# Minibinder design against a Campylobacter DJ-1/PfpI domain-containing protein

Target, a DJ-1/PfpI domain-containing protein from Campylobacter: MKVGILMFDKINLLSFAKIYDFLHKFEGFNIKTYALKPEIVDEFGVRLHPEIYAESLYGVDILVVPDGVGALGLRYDEIFLSWIKSSASAKFKIGFDLGVLILGGAGFLEDREACIRGGYKNALSGYCEVNDAKMCESRSVISVSEFDDEIKEQLAKILSKDKI

Starting minibinder: DIEEEYRELLREFNRFREKEMEFFRRFGNGGDEDEAVRSEFKKFFRKLIELREKMREKREEEEEEEEEDDEDEEEEQ

Predicted complex (target, then binder):
């Protein structure tokens, strides 16, 4: 199962790290980090290098978009969204908090519902129906507004079942 | 025109992306063909980013020229 974790300017580094740690606990996941550039900079100036840059996301089975205020602009970025759309055939597309807005910008939330942290529900409502849950799965597009231990267990069940 | 060049390249990239998905769906495997497609993807991205930076630089130059004109108008002579 190929897993692509996106990296982008103004990513939330803590969100990225929690996601990275969670996904590496699965057997049979081939996890790679992806960006459009060879170097991105988080919210606070930390320089990060993806494992893979400027490559198609085709063939990624699970697309993962971390939280980050960079998503507020990237959801309108034509080049970035064209890149995201190359993941259209992914089995799962998972947006963590503001990362779900990137999925919205790419058209992956059409006729779906999703959740996001408080204060951003209006932004999300431009793409889909807003759900108030901590996690929402709508036809294999998953949004996570709060990634606690309960949600980690629920998400693990979803991702493990499709392995079969 | 740099904006026209950007738009044409973006359309070409979007067409390439759609064909890439069809190609891998029909013939999908790892190997040399996959690397050739990845290389073409990188070329498109690099050029698109280059053109967008040139457009941003041109827009900034135009804004600076407009600010200079506004400054000249605000100077009382």

All structures and binding changes described here are a computational model's predictions, not experimental observations.

## Around the target's S56 and Y58

The thing to know about F24->L + F41->I is that it is predicted to weaken the interaction with the target. In the starting design, binder F24 on helix 1 rests against the target's Y58, and binder F41 on helix 2 covers the target's S56 and S86. The mutant cannot be placed reliably on the target. Both replacements stay hydrophobic but give up a broad, flat ring, so shape may matter at one or both sites. The starting design is retained.

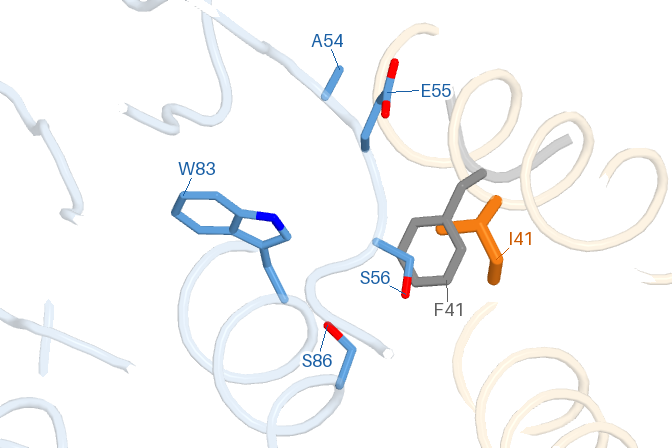
F41->I beside the target's E55, S56, W83 and S86, with the old side chain in gray, the new one in orange and target residues in blue. These views use one predicted model apiece and draw its polar contacts as dashes; a bond that most other predictions lack is treated as absent in the text.

The binder with R38->Q + R52->K is predicted to outbind the starting design. Binder R38, on helix 2, sits near the target's K2, one positive charge beside another. Neutral Q38 removes that pairing, lies against the target's E55 and hydrogen bonds to both the backbone and side chain of S56. Binder K52 does what the arginine did, forming a salt bridge with the target's D77 and leaning on I79.

Elsewhere, binder D32 gains a salt bridge to the target's K2 and binder F41 reaches Y58, while binder E20 loses its hydrogen bond to S56. The contacts suggest Q38 as the main contributor, though it is not tested alone. Both mutations are carried forward.

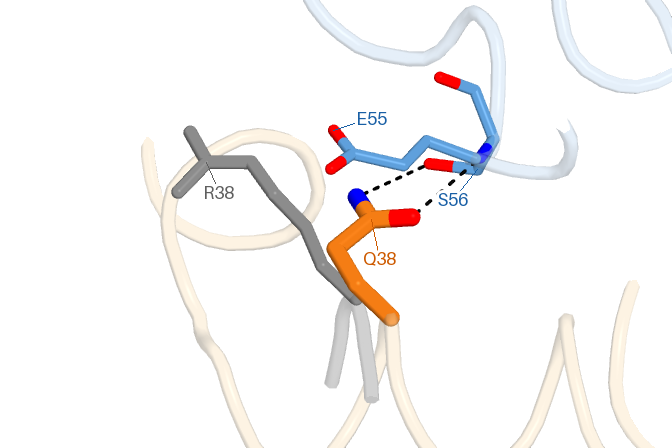
R38->Q with the target's E55 and S56.

For F24->S, the predicted effect on binding is unfavorable. In the best design so far, the ring of binder F24 lies against the target's S89. The serine contacts Y58 instead, but two other interactions disappear: a hydrogen bond from binder Q38 to the target's S56, and the contact between binder F41 and the target's Y58. A small polar side chain probably cannot support this end of the interface as the ring does, and F24 stays.

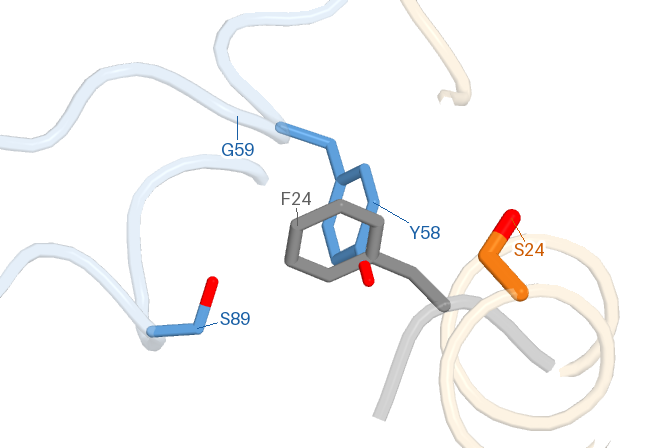
F24->S with the target's Y58, G59 and S89.

## Along the target's E78 to S86 helix

Predicted affinity following L10->E + E18->D falls sharply relative to the best design so far. Binder L10, on helix 1, rests against the target's E78, whereas binder E18 has no consistent partner on the target. No dependable complex emerges for the mutant. Putting a carboxylate next to E78 is a likely source of repulsion, although aspartate at 18 could also destabilize the helix. Neither mutation is kept.

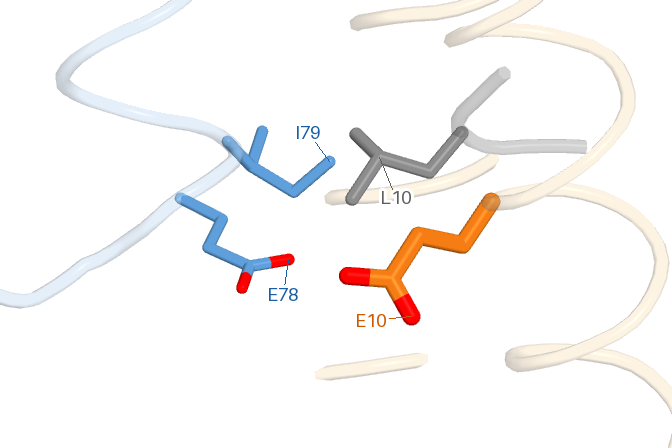
L10->E with the target's E78 and I79.

R7->I + F45->H is predicted to be strongly unfavorable for binding. Binder R7 forms a salt bridge with the target's E78, and binder F45, on helix 2, sits in a largely hydrophobic patch made of the target's L36, A54, I79 and W83. Isoleucine cannot supply the charge, and histidine brings polar nitrogens to a surface with little to satisfy them. Either could explain why the model finds no convincing binding arrangement, and the pair is dropped.

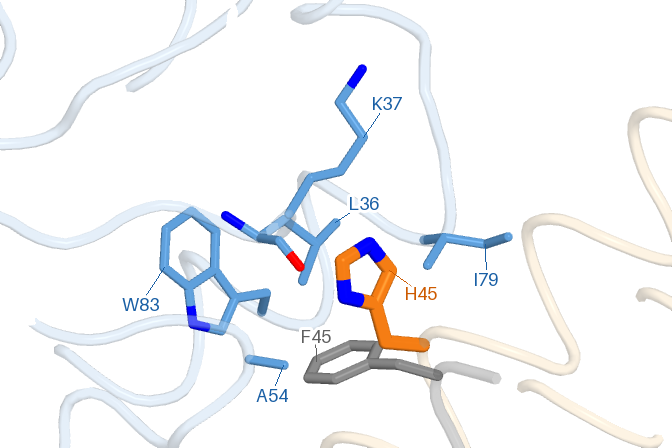
F45->H, overlaid on the earlier design's pose, with the target's L36, K37, A54, I79 and W83.

With F13->K + F41->Y, the modelled association with the target seems to deteriorate badly. Binder F13 lies over the target's S82, and binder F41 meets S56, Y58 and S86. The mutant's position on the target is uncertain, so any explanation is an inference. Lysine replaces a nonpolar ring with a charge that is costly to bury, while tyrosine adds a hydroxyl that needs both room and a partner. Both phenylalanines stay.

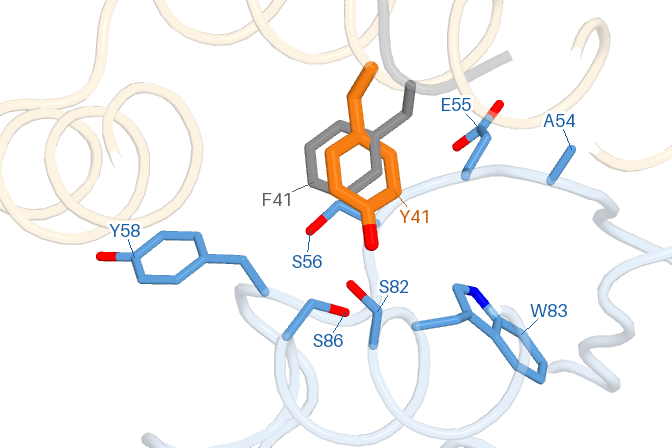
F41->Y with the target's A54, E55, S56, Y58, S82, W83 and S86.

## The face spanning the target's L36, A54 and I79

The thing to know about E20->R + Q38->A + F45->M is that it weakens the predicted interaction. Binder R20 lies against the target's Y58, just as the glutamate did. A38 loses the glutamine's hydrogen bonds to S56 and its contact with E55. M45 still reaches the target's L36, I79 and W83, but no longer A54.

The neighbors shift too. Binder F41 trades Y58 for E55 and W83, binder R17 loses a hydrogen bond to the target's S82, and the salt bridge from binder D32 to the target's K2 breaks. Losing Q38 is a plausible cause, but the three mutations cannot be separated, and none is kept.

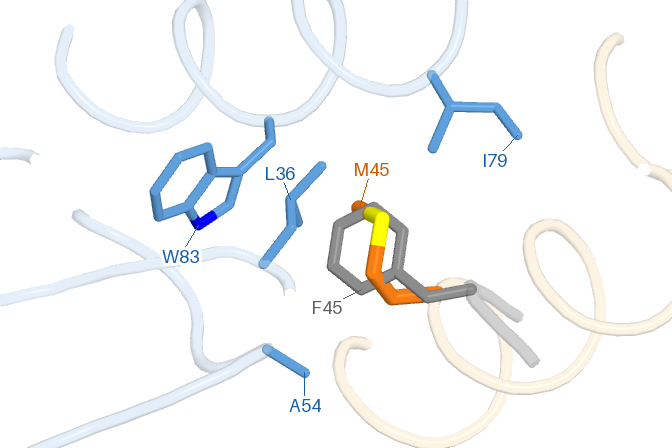
F45->M with the target's L36, A54, I79 and W83.

The binder with E8->A + N29->M + I49->L is expected to bind more tightly than the best design so far. On helix 2, binder I49 only grazes the target's I79, whereas L49 settles against it. Leucine branches farther from the backbone, which may help it reach, and it also suits a helix better. Binder positions 8, on helix 1, and 29, in a loop, make no lasting target contact before or after. The leucine offers the most visible explanation without being isolated, and all three mutations are carried forward.

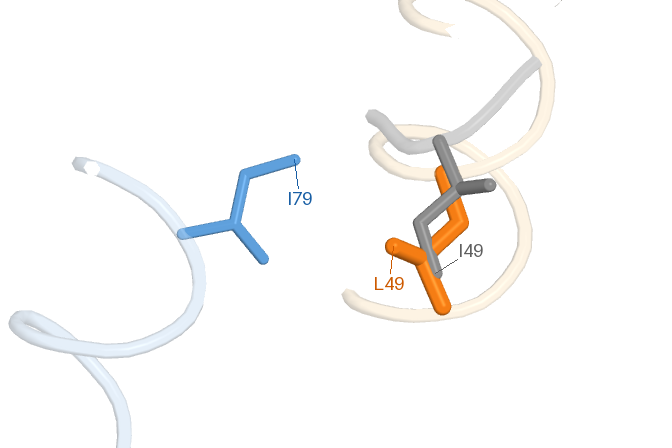
I49->L with the target's I79.

For F45->A, the predicted effect on binding is favorable. The alanine gives up the ring's contacts with the target's I79 and W83 and only brushes L36 and A54, while nearby binder F41 gains contacts with the target's E55 and W83. One reading is that a bulky residue at 45 keeps helix 2 from seating well. That would fit the designs carrying histidine and methionine, both much larger than alanine, though each had other mutations. F41 makes the same gains in the methionine design, so they cannot be the whole explanation. A45 is kept.

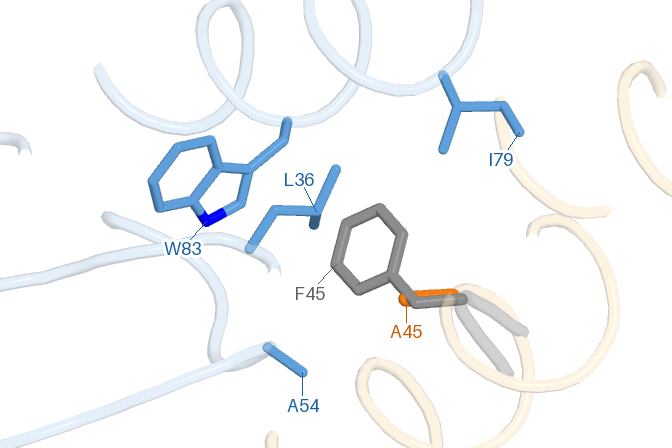
F45->A with the target's L36, A54, I79 and W83.

## The target's Y53 to Y58 loop

Following E20->M + K42->R, predicted affinity increases over the best design so far. Binder K42 contacts only the target's A54 at this stage. R42 keeps that contact and adds a hydrogen bond to the backbone of Y53 and a salt bridge with E55, a combination suited to arginine's long reach and multiple hydrogen bond donors.

On helix 1, binder E20 lies against the target's Y58, while uncharged M20 rests on S56. Binder R25 also gains a backbone hydrogen bond with Y58. Either mutation may contribute, and both are carried forward.

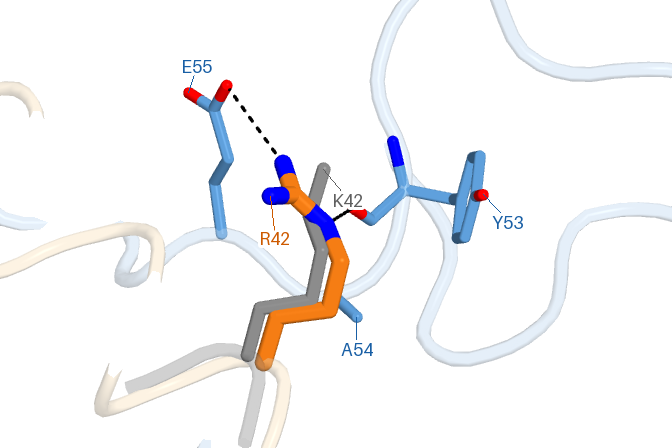
K42->R with the target's Y53, A54 and E55.

F24->L + E62->R + E74->I is predicted to be highly unfavorable for binding. Of the three binder residues, only F24 touches the target, here at Y58. E62 lies farther along helix 2 and E74 in the tail. The model cannot settle on a bound position for the mutant. This agrees with the earlier leucine and serine designs in suggesting that position 24 needs its ring, although removing two negative charges may also matter. The mutations are discarded.

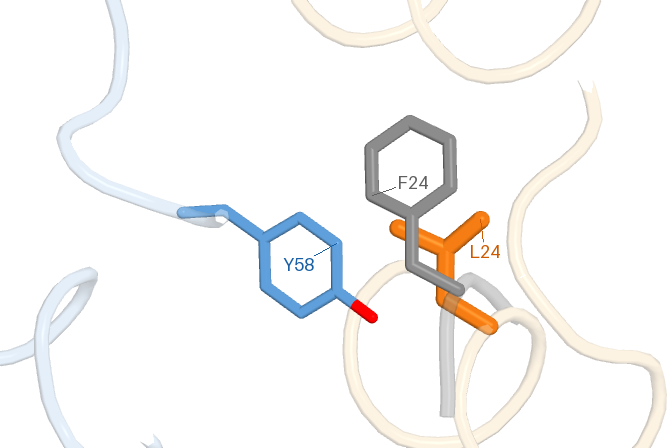
F24->L with the target's Y58.

With M21->T + F24->V + R42->M, the computed association seems to deteriorate severely. Binder M21 spans the target's Y58 and S86, binder F24 also meets Y58, and binder R42 engages Y53, A54 and E55. The mutant yields no trustworthy complex. Threonine and valine are short, beta-branched residues that probably leave Y58 poorly covered, and methionine can make neither of the arginine's polar interactions. All three original residues stay.

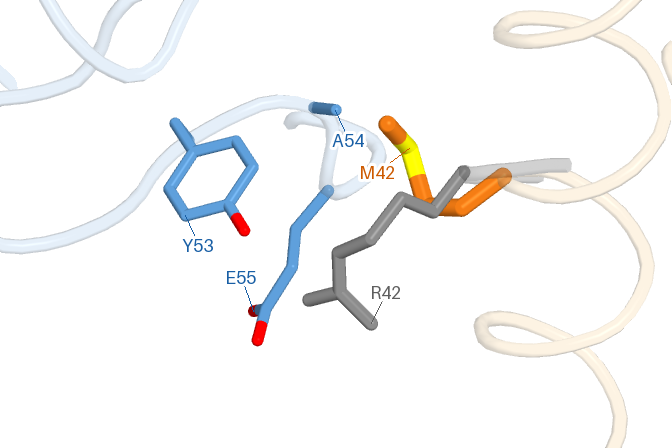
R42->M, overlaid on the earlier design's pose, with the target's Y53, A54 and E55.

## The binder's helix 1 and the target's E78

The thing to know about D1->S + L10->F is that it leaves the predicted interaction about where it was. Binder position 1 stays clear of the target with either residue. F10 keeps the leucine's contact with the target's E78 and extends to S82, while binder Y6 gains a hydrogen bond and a side-chain contact with E78. A larger nonpolar residue appears to be tolerated at 10, but the added contacts bring no clear benefit. The best design so far is unchanged.

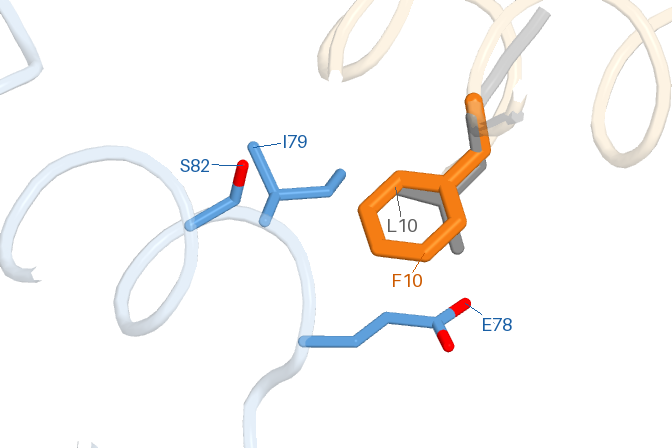
L10->F with the target's E78, I79 and S82.

The binder with L10->F + F16->H is predicted to fall far short of the best design so far. Binder L10 contacts the target's E78, binder F16 makes no regular target contact, and the mutant cannot be docked with any certainty. Since F10 is tolerated in the previous design, suspicion falls on H16. The interface contacts do not explain this, but F16 may help hold the binder's helices together. Neither mutation is kept.

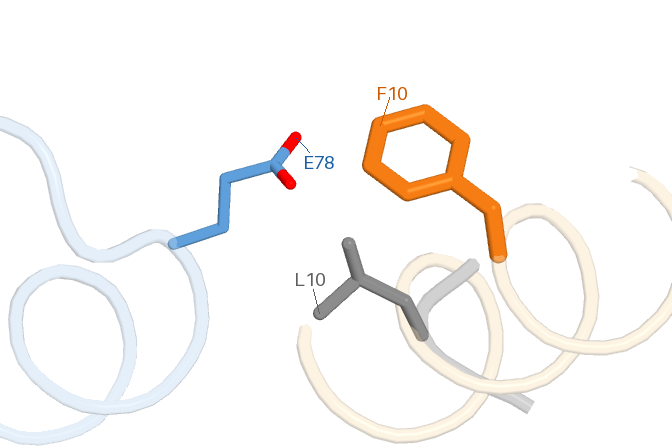
L10->F, overlaid on the earlier design's pose, with the target's E78.

## The binder's helix 2 and connecting loop

For R42->P + F44->M, the predicted effect on binding is strongly unfavorable. Proline cannot reproduce binder R42's hydrogen bond to the target's Y53 or its salt bridge with E55. It also lacks the backbone NH that a helix relies on, so it may distort helix 2. Binder F44 has no persistent target partner, and any role it plays is probably within the binder. No reliable bound structure is obtained, and the pair is dropped.

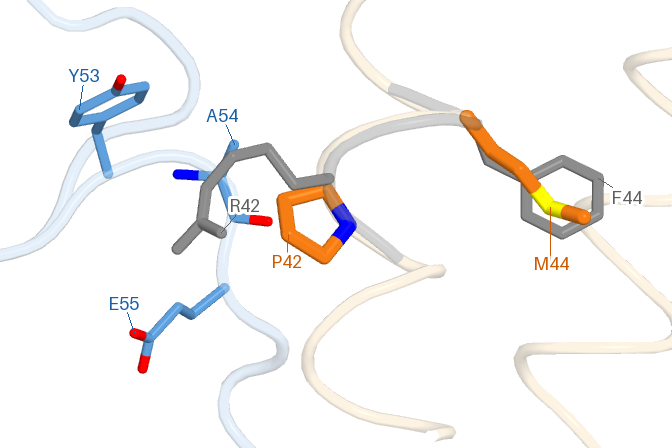
R42->P + F44->M, overlaid on the earlier design's pose, with the target's Y53, A54 and E55.

Predicted affinity following M29->E + E62->R + D70->A decreases greatly against the best design so far. Binder M29, which made no target contact when introduced, now lies against the target's Y58, while binder E62 and D70 have no stable partners on the target. The mutant's placement is again unresolved. A carboxylate may be a poor substitute for methionine beside the aromatic ring. However, E62->R also appears in an earlier design with a large predicted loss, so it cannot be ruled out. None is kept.

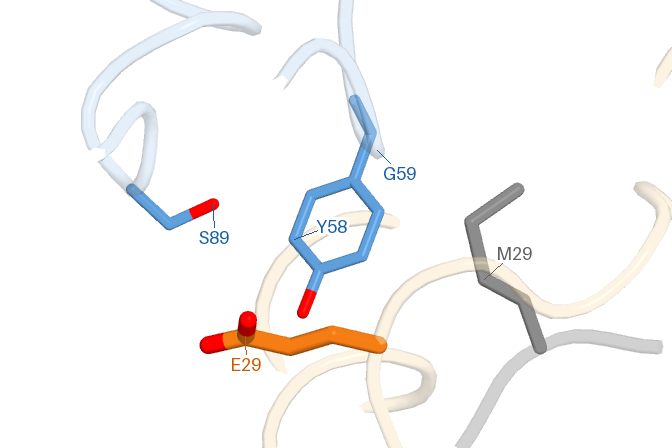
M29->E, overlaid on the earlier design's pose, with the target's Y58, G59 and S89.

K54->R + E63->G is predicted to be about neutral for binding. Both binder positions are on helix 2, and neither engages the target before or after. The first mutation preserves the charge, and the second, despite glycine's tendency to loosen helices, lies beyond the contacting stretch. The pair is not carried forward.

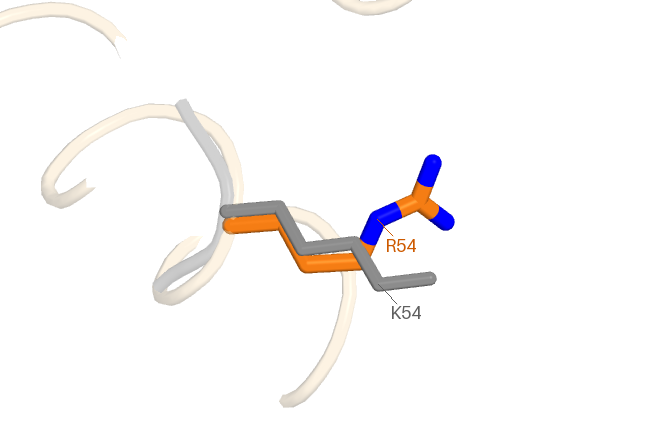
K54->R, with no target residue close enough to be drawn.

## The whole interface

The best design overall carries E8->A + E20->M + N29->M + R38->Q + K42->R + F45->A + I49->L + R52->K. It is predicted to bind far better than the starting design, and its interface is modelled with confidence.

Final sequence: DIEEEYRALLREFNRFREKMMEFFRRFGMGGDEDEAVQSEFRKFARKLLELKEKMREKREEEEEEEEEDDEDEEEEQ

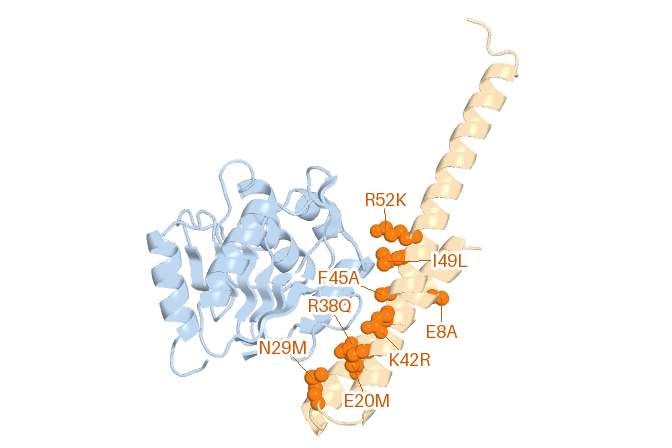
The final complex, with the target in pale blue, the binder in pale orange and side chains that differ from the start as orange spheres.

Along the target's helix, the predictions favor nonpolar cover with polar contacts alongside. Binder Y6, L48, L49 and K52 surround the target's I79, while binder R7 and K52 supply positive charges for E78 and D77. Binder L10, or a phenylalanine in its place, lies against E78, and binder F13, N14 and R17 meet S82 through packing and hydrogen bonds.

At the target's Y53 to Y58 loop, the favored binder has a neutral hydrogen bonder, Q38, for S56 and an arginine at 42 for E55 and the Y53 backbone. Binder M21, F24 and M29 gather around Y58, and M20 and F41 cover S56. F41 also reaches the target's W83, and the neighboring binder position 45 does best with a small alanine.

The predictions argue against shrinking F24 and against restoring a ring at 45. With less certainty, because these mutations come in combinations, they also discourage replacing F41 or R42, placing acids at 10 or 29, and putting charged or polar residues at 13 or 16, even though F16 has no direct role in the modelled interface.